The target was an EthD domain-containing protein from Fusarium. Its modelled binding site spanned a helical stretch, nearby strands and the loop joining helix to strand.

Target sequence: MAQVLVVYPSGPSFDMDYYLKTHMPLVASKWGPLGLKNYKILNFQEGAPYQVQATLEWESVEVFDKAAANEVAKEIFGDIKNFYNGEPMLLKGPVVAHESVSSS

The binder was a 125-residue nanobody, numbered sequentially rather than by an antibody scheme.

Starting sequence: EVQLVESGGGLVQPGGSLRLSCAASRFYLEFANMYWVRQAPGKGLEWVSEISAFTGTIKYPDSVKGRFTISRDNAKNTLYLQMNSLRPEDTAVYYCAATPIPEFDYRDPLNAPYRGQGTLVTVSS

Predicted complex (target, then binder):
């Protein structure tokens, strides 16, 4: 399992409605067949240095790297200008631990 | 694998102009931070120009500002450097460098993960 974090620095305008209704369905349709397992969208609290994060679950970093190099990724990356006026950052890595914590 | 191939270097007189090209393969230039860097004889690597991924924000150091122009042609996947009003101190091997968006973004032109083999520019009478 690996996670890819796409983070959007605060400041530039961000169209959350477009992101959720158009961009992320596009991502799922194009990268789902190539190994994207699920995603979560985080809306950071006001004042944070980042305003939005997508957490993308992938089978592995290598599977993501192939998907990001695939021609379909051009359509995904090219859509960013339609919802965000800045430059996203991308962080990736393997998940080395995932444990449930019981509450009392 | 990612490849960057520079061309357009040569001998030019002071005050002259030269246009460098950098052909990129196996990544899309539009979605990479792209740089020109240079190395003068006997000196270290020096940043010369930057164009950012997505927005295309352009930056120059004072040493070349107003004389050099970075540009990209996303359809041809090619980066350019137009050099005008060349001076003898511009003599160097010029390199194209890249940080594609799937990589961690360092925003450091001297440590970008990919760099071409370079093209020599000589400014001399």
């Amino acid at each position: 399992m690996a996670q890819v974090l796409v983070v959007y620095p605060s400041g530039p305008s961000f169209d959350m409605d477009y992101y959720l209704k158009t961009h992320m369905p596009l991502v799922a349709s194009k990268w789902g067949p190539l190994g994207l397992k699920n995603y979560k969208i985080l809306n950071f609290q006001e004042g944070a240095p980042y305003q939005v994060q997508a957490t993308l679950e992938w089978e592995s970093v290598e599977v993501f790297d192939k998907a990001a190099a695939n021609e379909v990724a051009k359509e995904i990356f090219g859509d960013i200008k339609n919802f965000y006026n800045g430059e996203p950052m991308l962080l990736k890595g393997p998940v080395v631990a995932h444990e449930s914590v019981s509450s009392s | 694998e990612v490849q960057l191939v520079e061309s357009g270097g040569g001998l030019v007189q002071p005050g002259g102009s030269l246009r460098l090209s950098c052909a990129a393969s196996r990544f899309y230039l539009e979605f990479a931070n792209m740089y020109w860097v240079r190395q003068a004889p006997g000196k270290g690597l020096e940043w010369v120009s930057e164009i950012s991924a997505f927005t295309g924000t352009i930056k120059y150091p004072d040493s070349v500002k107003g004389r050099f122009t970075i540009s990209r042609d996303n359809a041809k996947n090619t980066l350019y450097l137009q050099m005008n009003s060349l001076r003898p101190e511009d003599t160097a091997v010029y390199y194209c460098a890249a940080t594609p968006i799937p990589e961690f973004d360092y925003r450091d032109p001297l440590n970008a993960p990919y760099r071409g083999q370079g093209t020599l520019v000589t400014v001399s009478s």

All structures and binding effects were computed, not measured. Each candidate was compared with the baseline, the best design up to that point.

The first candidate combined Ser52Asp in CDR2 with Phe104Tyr in CDR3. Ser52 had hydrogen-bonded to target Glu87, and Phe104 had rested against target Leu91. The predicted binding call for the pair was a loss. The complex could not be modelled reliably, but aspartate may have repelled Glu87.

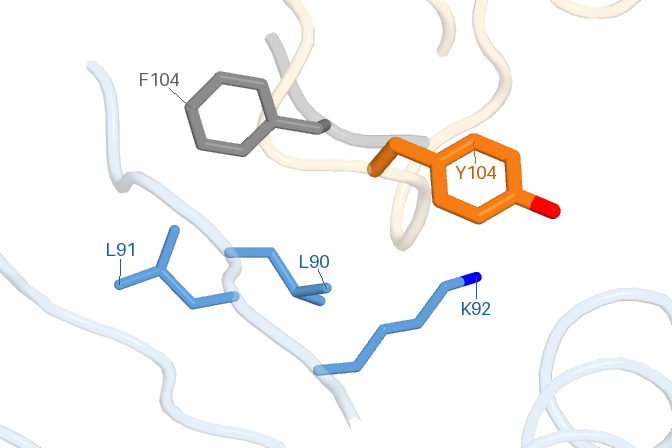
Phe104Tyr beside target Leu90, Leu91 and Lys92, with the old side chain gray, the new one orange and target residues blue. Throughout, dashed lines are the polar contacts of just the one model drawn; a bond that most other predictions lack is treated as absent in the text.

The next candidate carried Phe54Tyr in CDR2 and Arg107Tyr in CDR3. Phe54 had contacted target Phe77, Ile80 and Pro88, while Arg107 had formed a salt bridge with target Glu87. Taken together, the substitutions were predicted to disfavor binding strongly. No dependable pose emerged; a hydroxyl on a nonpolar patch and a lost charge pair were both plausible costs.

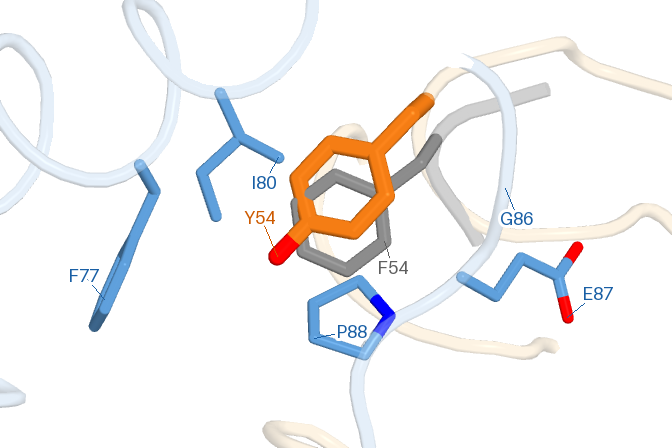
Phe54Tyr with target Phe77, Ile80, Glu87 and Pro88.

Ser52Gly replaced only the serine that hydrogen-bonded to target Glu87. The computed consequence was weakened binding. The binder's placement was uncertain, but glycine has no side chain to offer Glu87 and may also have loosened CDR2.

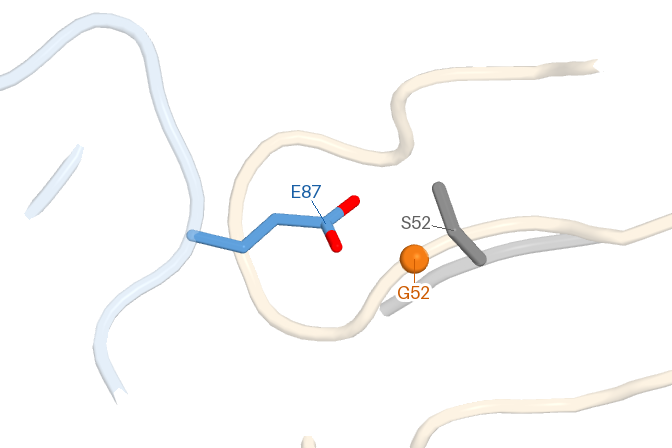
Ser52Gly opposite target Glu87.

Tyr28Lys in CDR1 was paired with Glu103Leu in CDR3. Tyr28 had lain against target Lys74, and Glu103 had grazed target Leu90. With both in place, the nanobody was predicted to bind far more loosely. New contacts could not be assigned, although repulsion between the introduced lysine and target Lys74 was one possible cause.

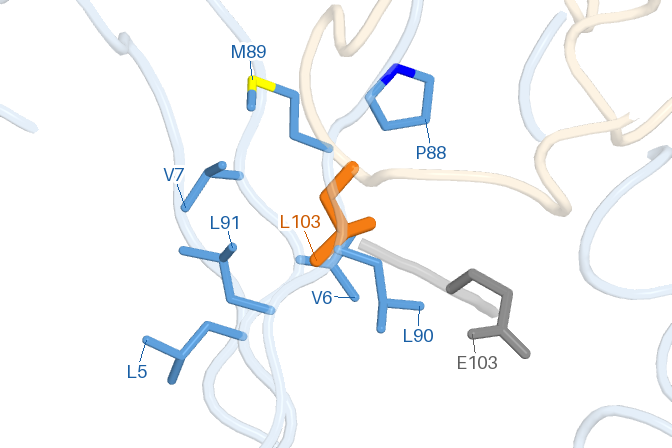
Glu103Leu, overlaid on the baseline pose, near target Leu5 to Val7 and Pro88 to Leu91.

Ile101Ala shortened a CDR3 side chain that had packed against target Phe77. For this variant, predicted binding deteriorated. No reliable complex was obtained, but alanine was probably too small to cover the aromatic ring.

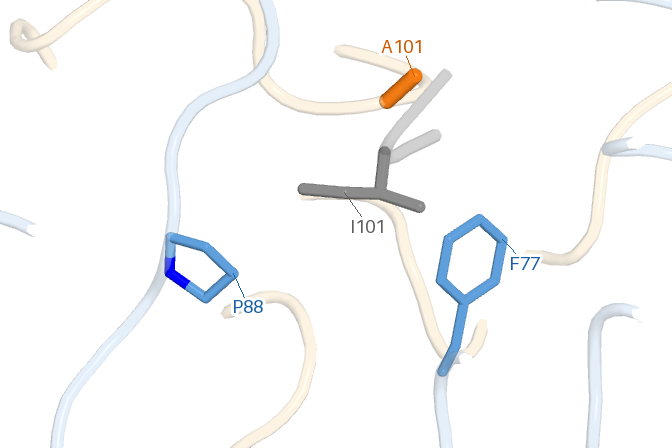
Ile101Ala near target Phe77 and Pro88.

Tyr28Phe and Ser52Arg changed the residues that had touched target Lys74 and Glu87, respectively. In the model, these substitutions strengthened binding, and the candidate replaced the starting design as the baseline. Phe28 contacted target Ala69, Asn70, Glu71 and Lys74, while Arg52 formed a salt bridge with Glu87. Broader packing and charge pairing could both have helped, but their shares were not separable.

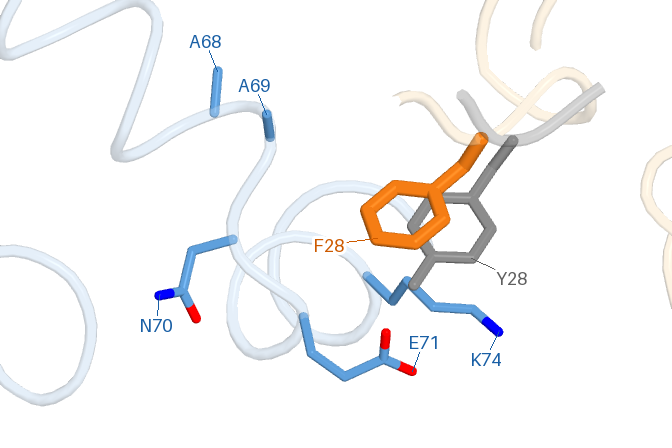
Tyr28Phe with target Ala69, Asn70, Glu71 and Lys74.

Glu103Trp enlarged a CDR3 residue that had only brushed target Lys92. The predicted binding call was essentially no change, and the baseline was kept. Trp103 lay against target Leu90 and Lys92, but the added packing may merely have offset the removal of a negative charge near the lysine.

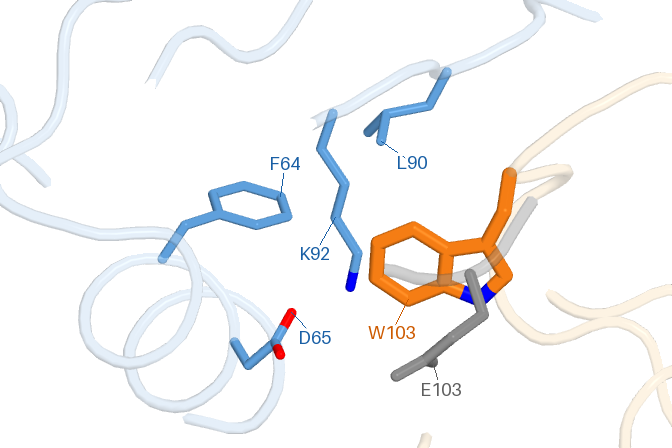
Glu103Trp among target Phe64, Asp65, Leu90 and Lys92.

Leu29Phe in CDR1 came with Phe104Leu in CDR3. Leu29 had made no persistent target contact, and Phe104 had lightly touched target Pro88 and Leu90. Taken together, the two appeared in the prediction to favor binding strongly, and both were carried forward. Phe29 still lacked a steady partner and Leu104 only skimmed Leu90, so their own contacts did not explain the gain. Elsewhere, binder Phe28 reached target Phe77, binder Glu30 formed a salt bridge with target Lys74, and binder Asn33 hydrogen-bonded to target Glu87, suggesting that the loops had settled differently.

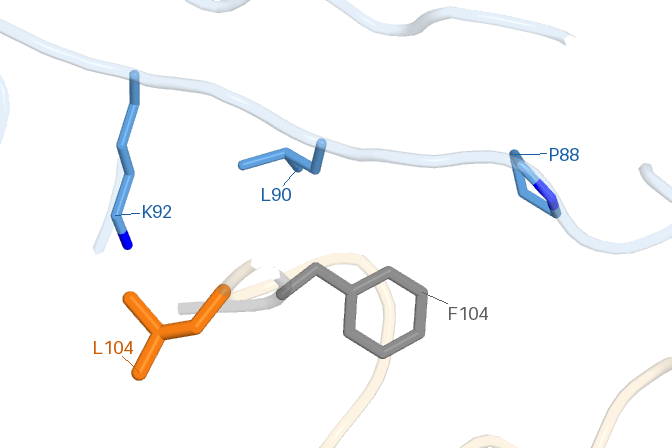
Phe104Leu near target Pro88, Leu90 and Lys92.

Phe31Trp in CDR1 was combined with Leu104Asp. Phe31 had sat against target Lys74, Phe77 and Gly78, whereas Leu104 had scarcely met target Leu90. The computed consequence was greatly weakened binding, with no trustworthy pose. Tryptophan may have been too bulky for the helix surface, or aspartate too polar beside Leu90.

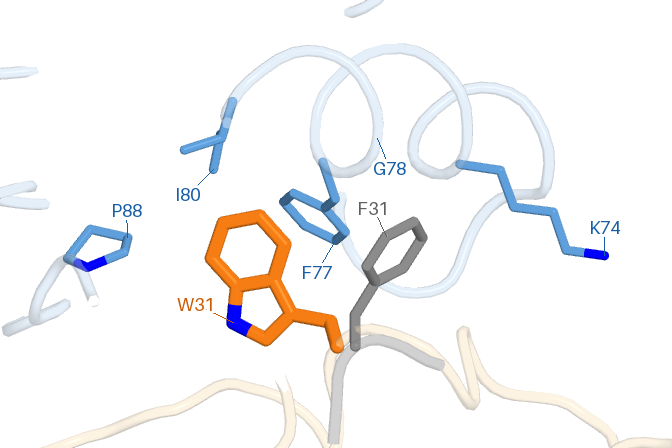
Phe31Trp with target Lys74, Phe77, Gly78 and Ile80.

Phe28Pro replaced the CDR1 ring that had spanned target Ala69, Glu71, Lys74 and Phe77. Once proline was introduced, the nanobody was predicted to bind much more loosely. Pro28 still touched target Ala69, Lys74 and Phe77, with Ala73 replacing Glu71. CDR3 gained contacts with target Phe64 and Lys92, while binder Thr55 left target Gly86. With so much contact retained, the cost may have come from proline's smaller surface or its constraint on the backbone.

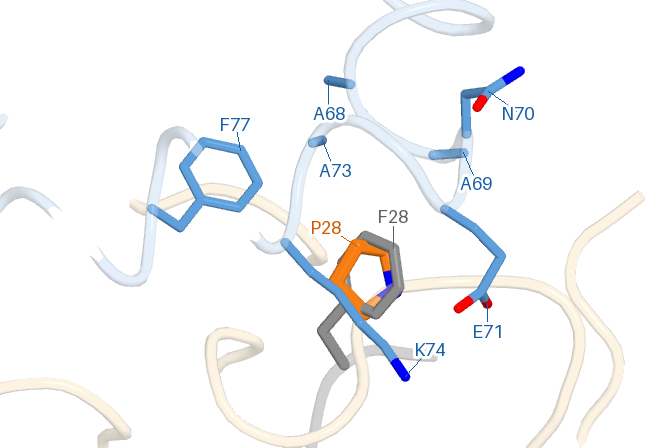
Phe28Pro along target Ala69, Glu71, Ala73, Lys74 and Phe77.

Ile101Arg altered a CDR3 residue then in slight contact with target Phe77. For this variant, modelled binding deteriorated sharply. Arg101 packed against Phe77, but binder Phe28 lost that ring and binder Phe54 lost target Pro88. A long, charged side chain probably disturbed the shared nonpolar surface; like the alanine result, this suggested a preference for a medium-sized hydrophobic residue.

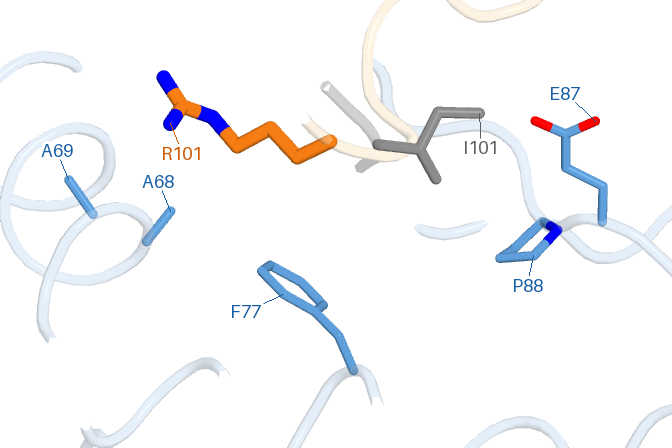
Ile101Arg near target Ala68, Ala69, Phe77, Glu87 and Pro88.

Thr55His changed a CDR2 residue that had rested on target Gly86. In the model, this substitution weakened binding. His55 touched target Asn85 and Gly86 and hydrogen-bonded to their backbone, and binder Arg52 added packing against target Glu87. However, the salt bridge from binder Glu30 to target Lys74 disappeared, so the larger ring may have shifted the binder at the expense of CDR1.

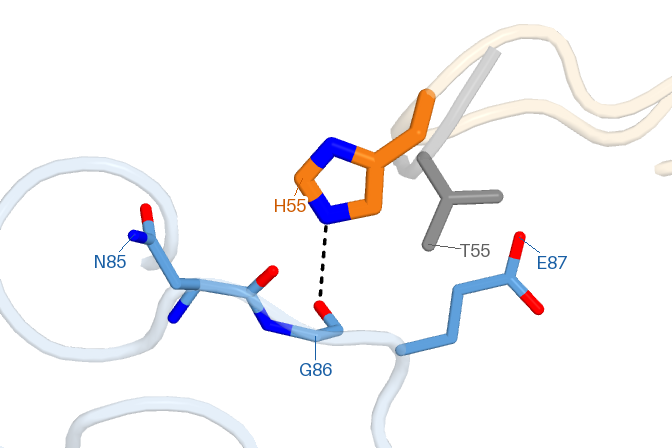
Thr55His beside target Asn85, Gly86 and Glu87.

Phe54Gly was tested with Arg107Ser. Phe54 had covered target Ile80, Glu87 and Pro88, while Arg107 had no lasting target contact in this baseline. The predicted binding call was a large loss. The pose was unresolved, and removal of the phenyl ring seemed the likelier cause, though neither substitution was tested alone.

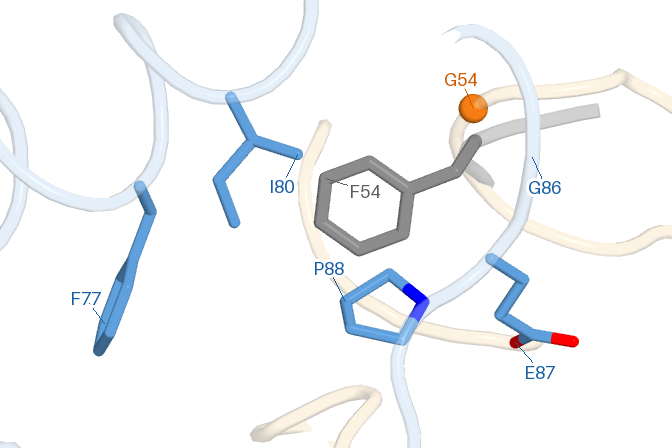
Phe54Gly, overlaid on the baseline pose, with target Phe77, Ile80, Glu87 and Pro88.

Pro102Ser replaced a CDR3 proline in marginal contact with target Leu90. Taken on its own, it was predicted to favor binding strongly, and the candidate became the baseline. Ser102 contacted target Phe64 and made a backbone hydrogen bond to target Lys92. Binder Leu104 now met target Glu87, while binder Tyr106 reached target Pro9 and hydrogen-bonded to the Glu87 backbone. Removing proline frees a backbone amide and relaxes the chain, which probably let CDR3 fit along the target strand.

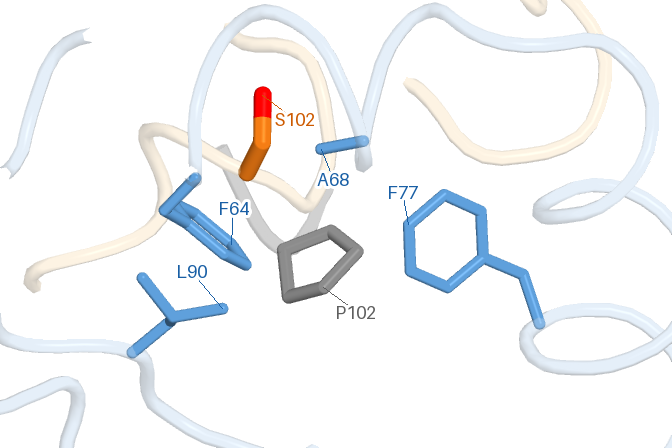
Pro102Ser among target Phe64, Ala68, Phe77 and Leu90.

Arg52Gln and Tyr106Gln were introduced together. Arg52 had formed a salt bridge with target Glu87; Tyr106 had hydrogen-bonded to the same glutamate and packed against it and target Pro9, Pro88 and Met89. The computed consequence was weakened binding. Gln52 touched Glu87 without a charge pair, Gln106 made no steady contact, and binder Glu30, Asn33 and Leu104 lost interactions. New hydrogen bonds from binder Phe54 and Thr55 to Glu87 apparently did not compensate.

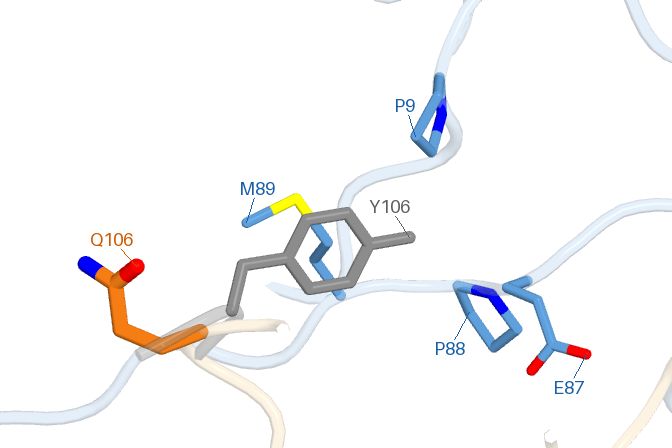
Tyr106Gln with target Pro9, Glu87, Pro88 and Met89.

Asp105Ile changed a CDR3 residue at the fringe of target Met89, Leu90 and Leu91. With isoleucine in place, the nanobody was expected to bind more loosely. Ile105 packed against Leu91, and binder Arg107 regained its salt bridge with target Glu87. However, binder Leu104 lost Glu87, and binder Tyr106 lost target Pro9 and its bond to the Glu87 backbone. The new hydrophobic contact may have pulled CDR3 out of position.

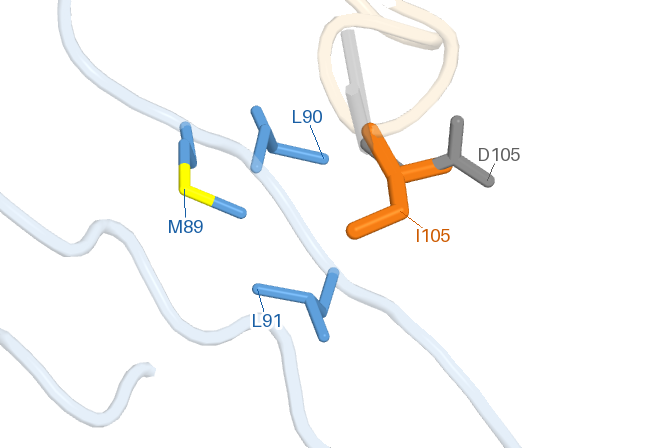
Asp105Ile beside target Met89, Leu90 and Leu91.

The best design overall carried Tyr28Phe, Leu29Phe, Ser52Arg, Pro102Ser and Phe104Leu. It was predicted to bind far better than the starting design, and its interface was modelled with confidence.

Final sequence: EVQLVESGGGLVQPGGSLRLSCAASRFFFEFANMYWVRQAPGKGLEWVSEIRAFTGTIKYPDSVKGRFTISRDNAKNTLYLQMNSLRPEDTAVYYCAATPISELDYRDPLNAPYRGQGTLVTVSS

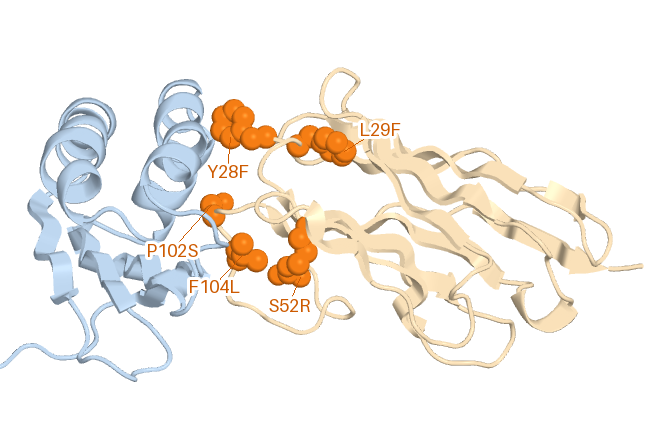
The final complex, with the target pale blue, the binder pale orange and side chains differing from the start as orange spheres.

Overall, the predictions favored a hydrophobic face over target Phe77, Ile80 and Pro88, built from phenylalanines at binder positions 28, 31 and 54 and isoleucine at 101. Around it they favored complementary polar groups: binder Arg52, Asn33 and Tyr106 for target Glu87, and binder Glu30 for target Lys74. Binder Glu103 paired with target Lys92 but lay near the like charge of target Asp65, and that position had tolerated tryptophan. Along the target strand, they preferred serine to proline at binder position 102 and aspartate to isoleucine at 105. Binder Phe29 and Leu104 were favored as a pair.

The predictions argued against shrinking or charging binder position 101, and against proline at 28, glycine at 52 or histidine at 55. Paired substitutions also cautioned, less directly, against altering the rings at 31, 54 and 106 or placing like charges opposite target Lys74 and Glu87. Added local contacts were not favored when they came at the cost of established ones elsewhere.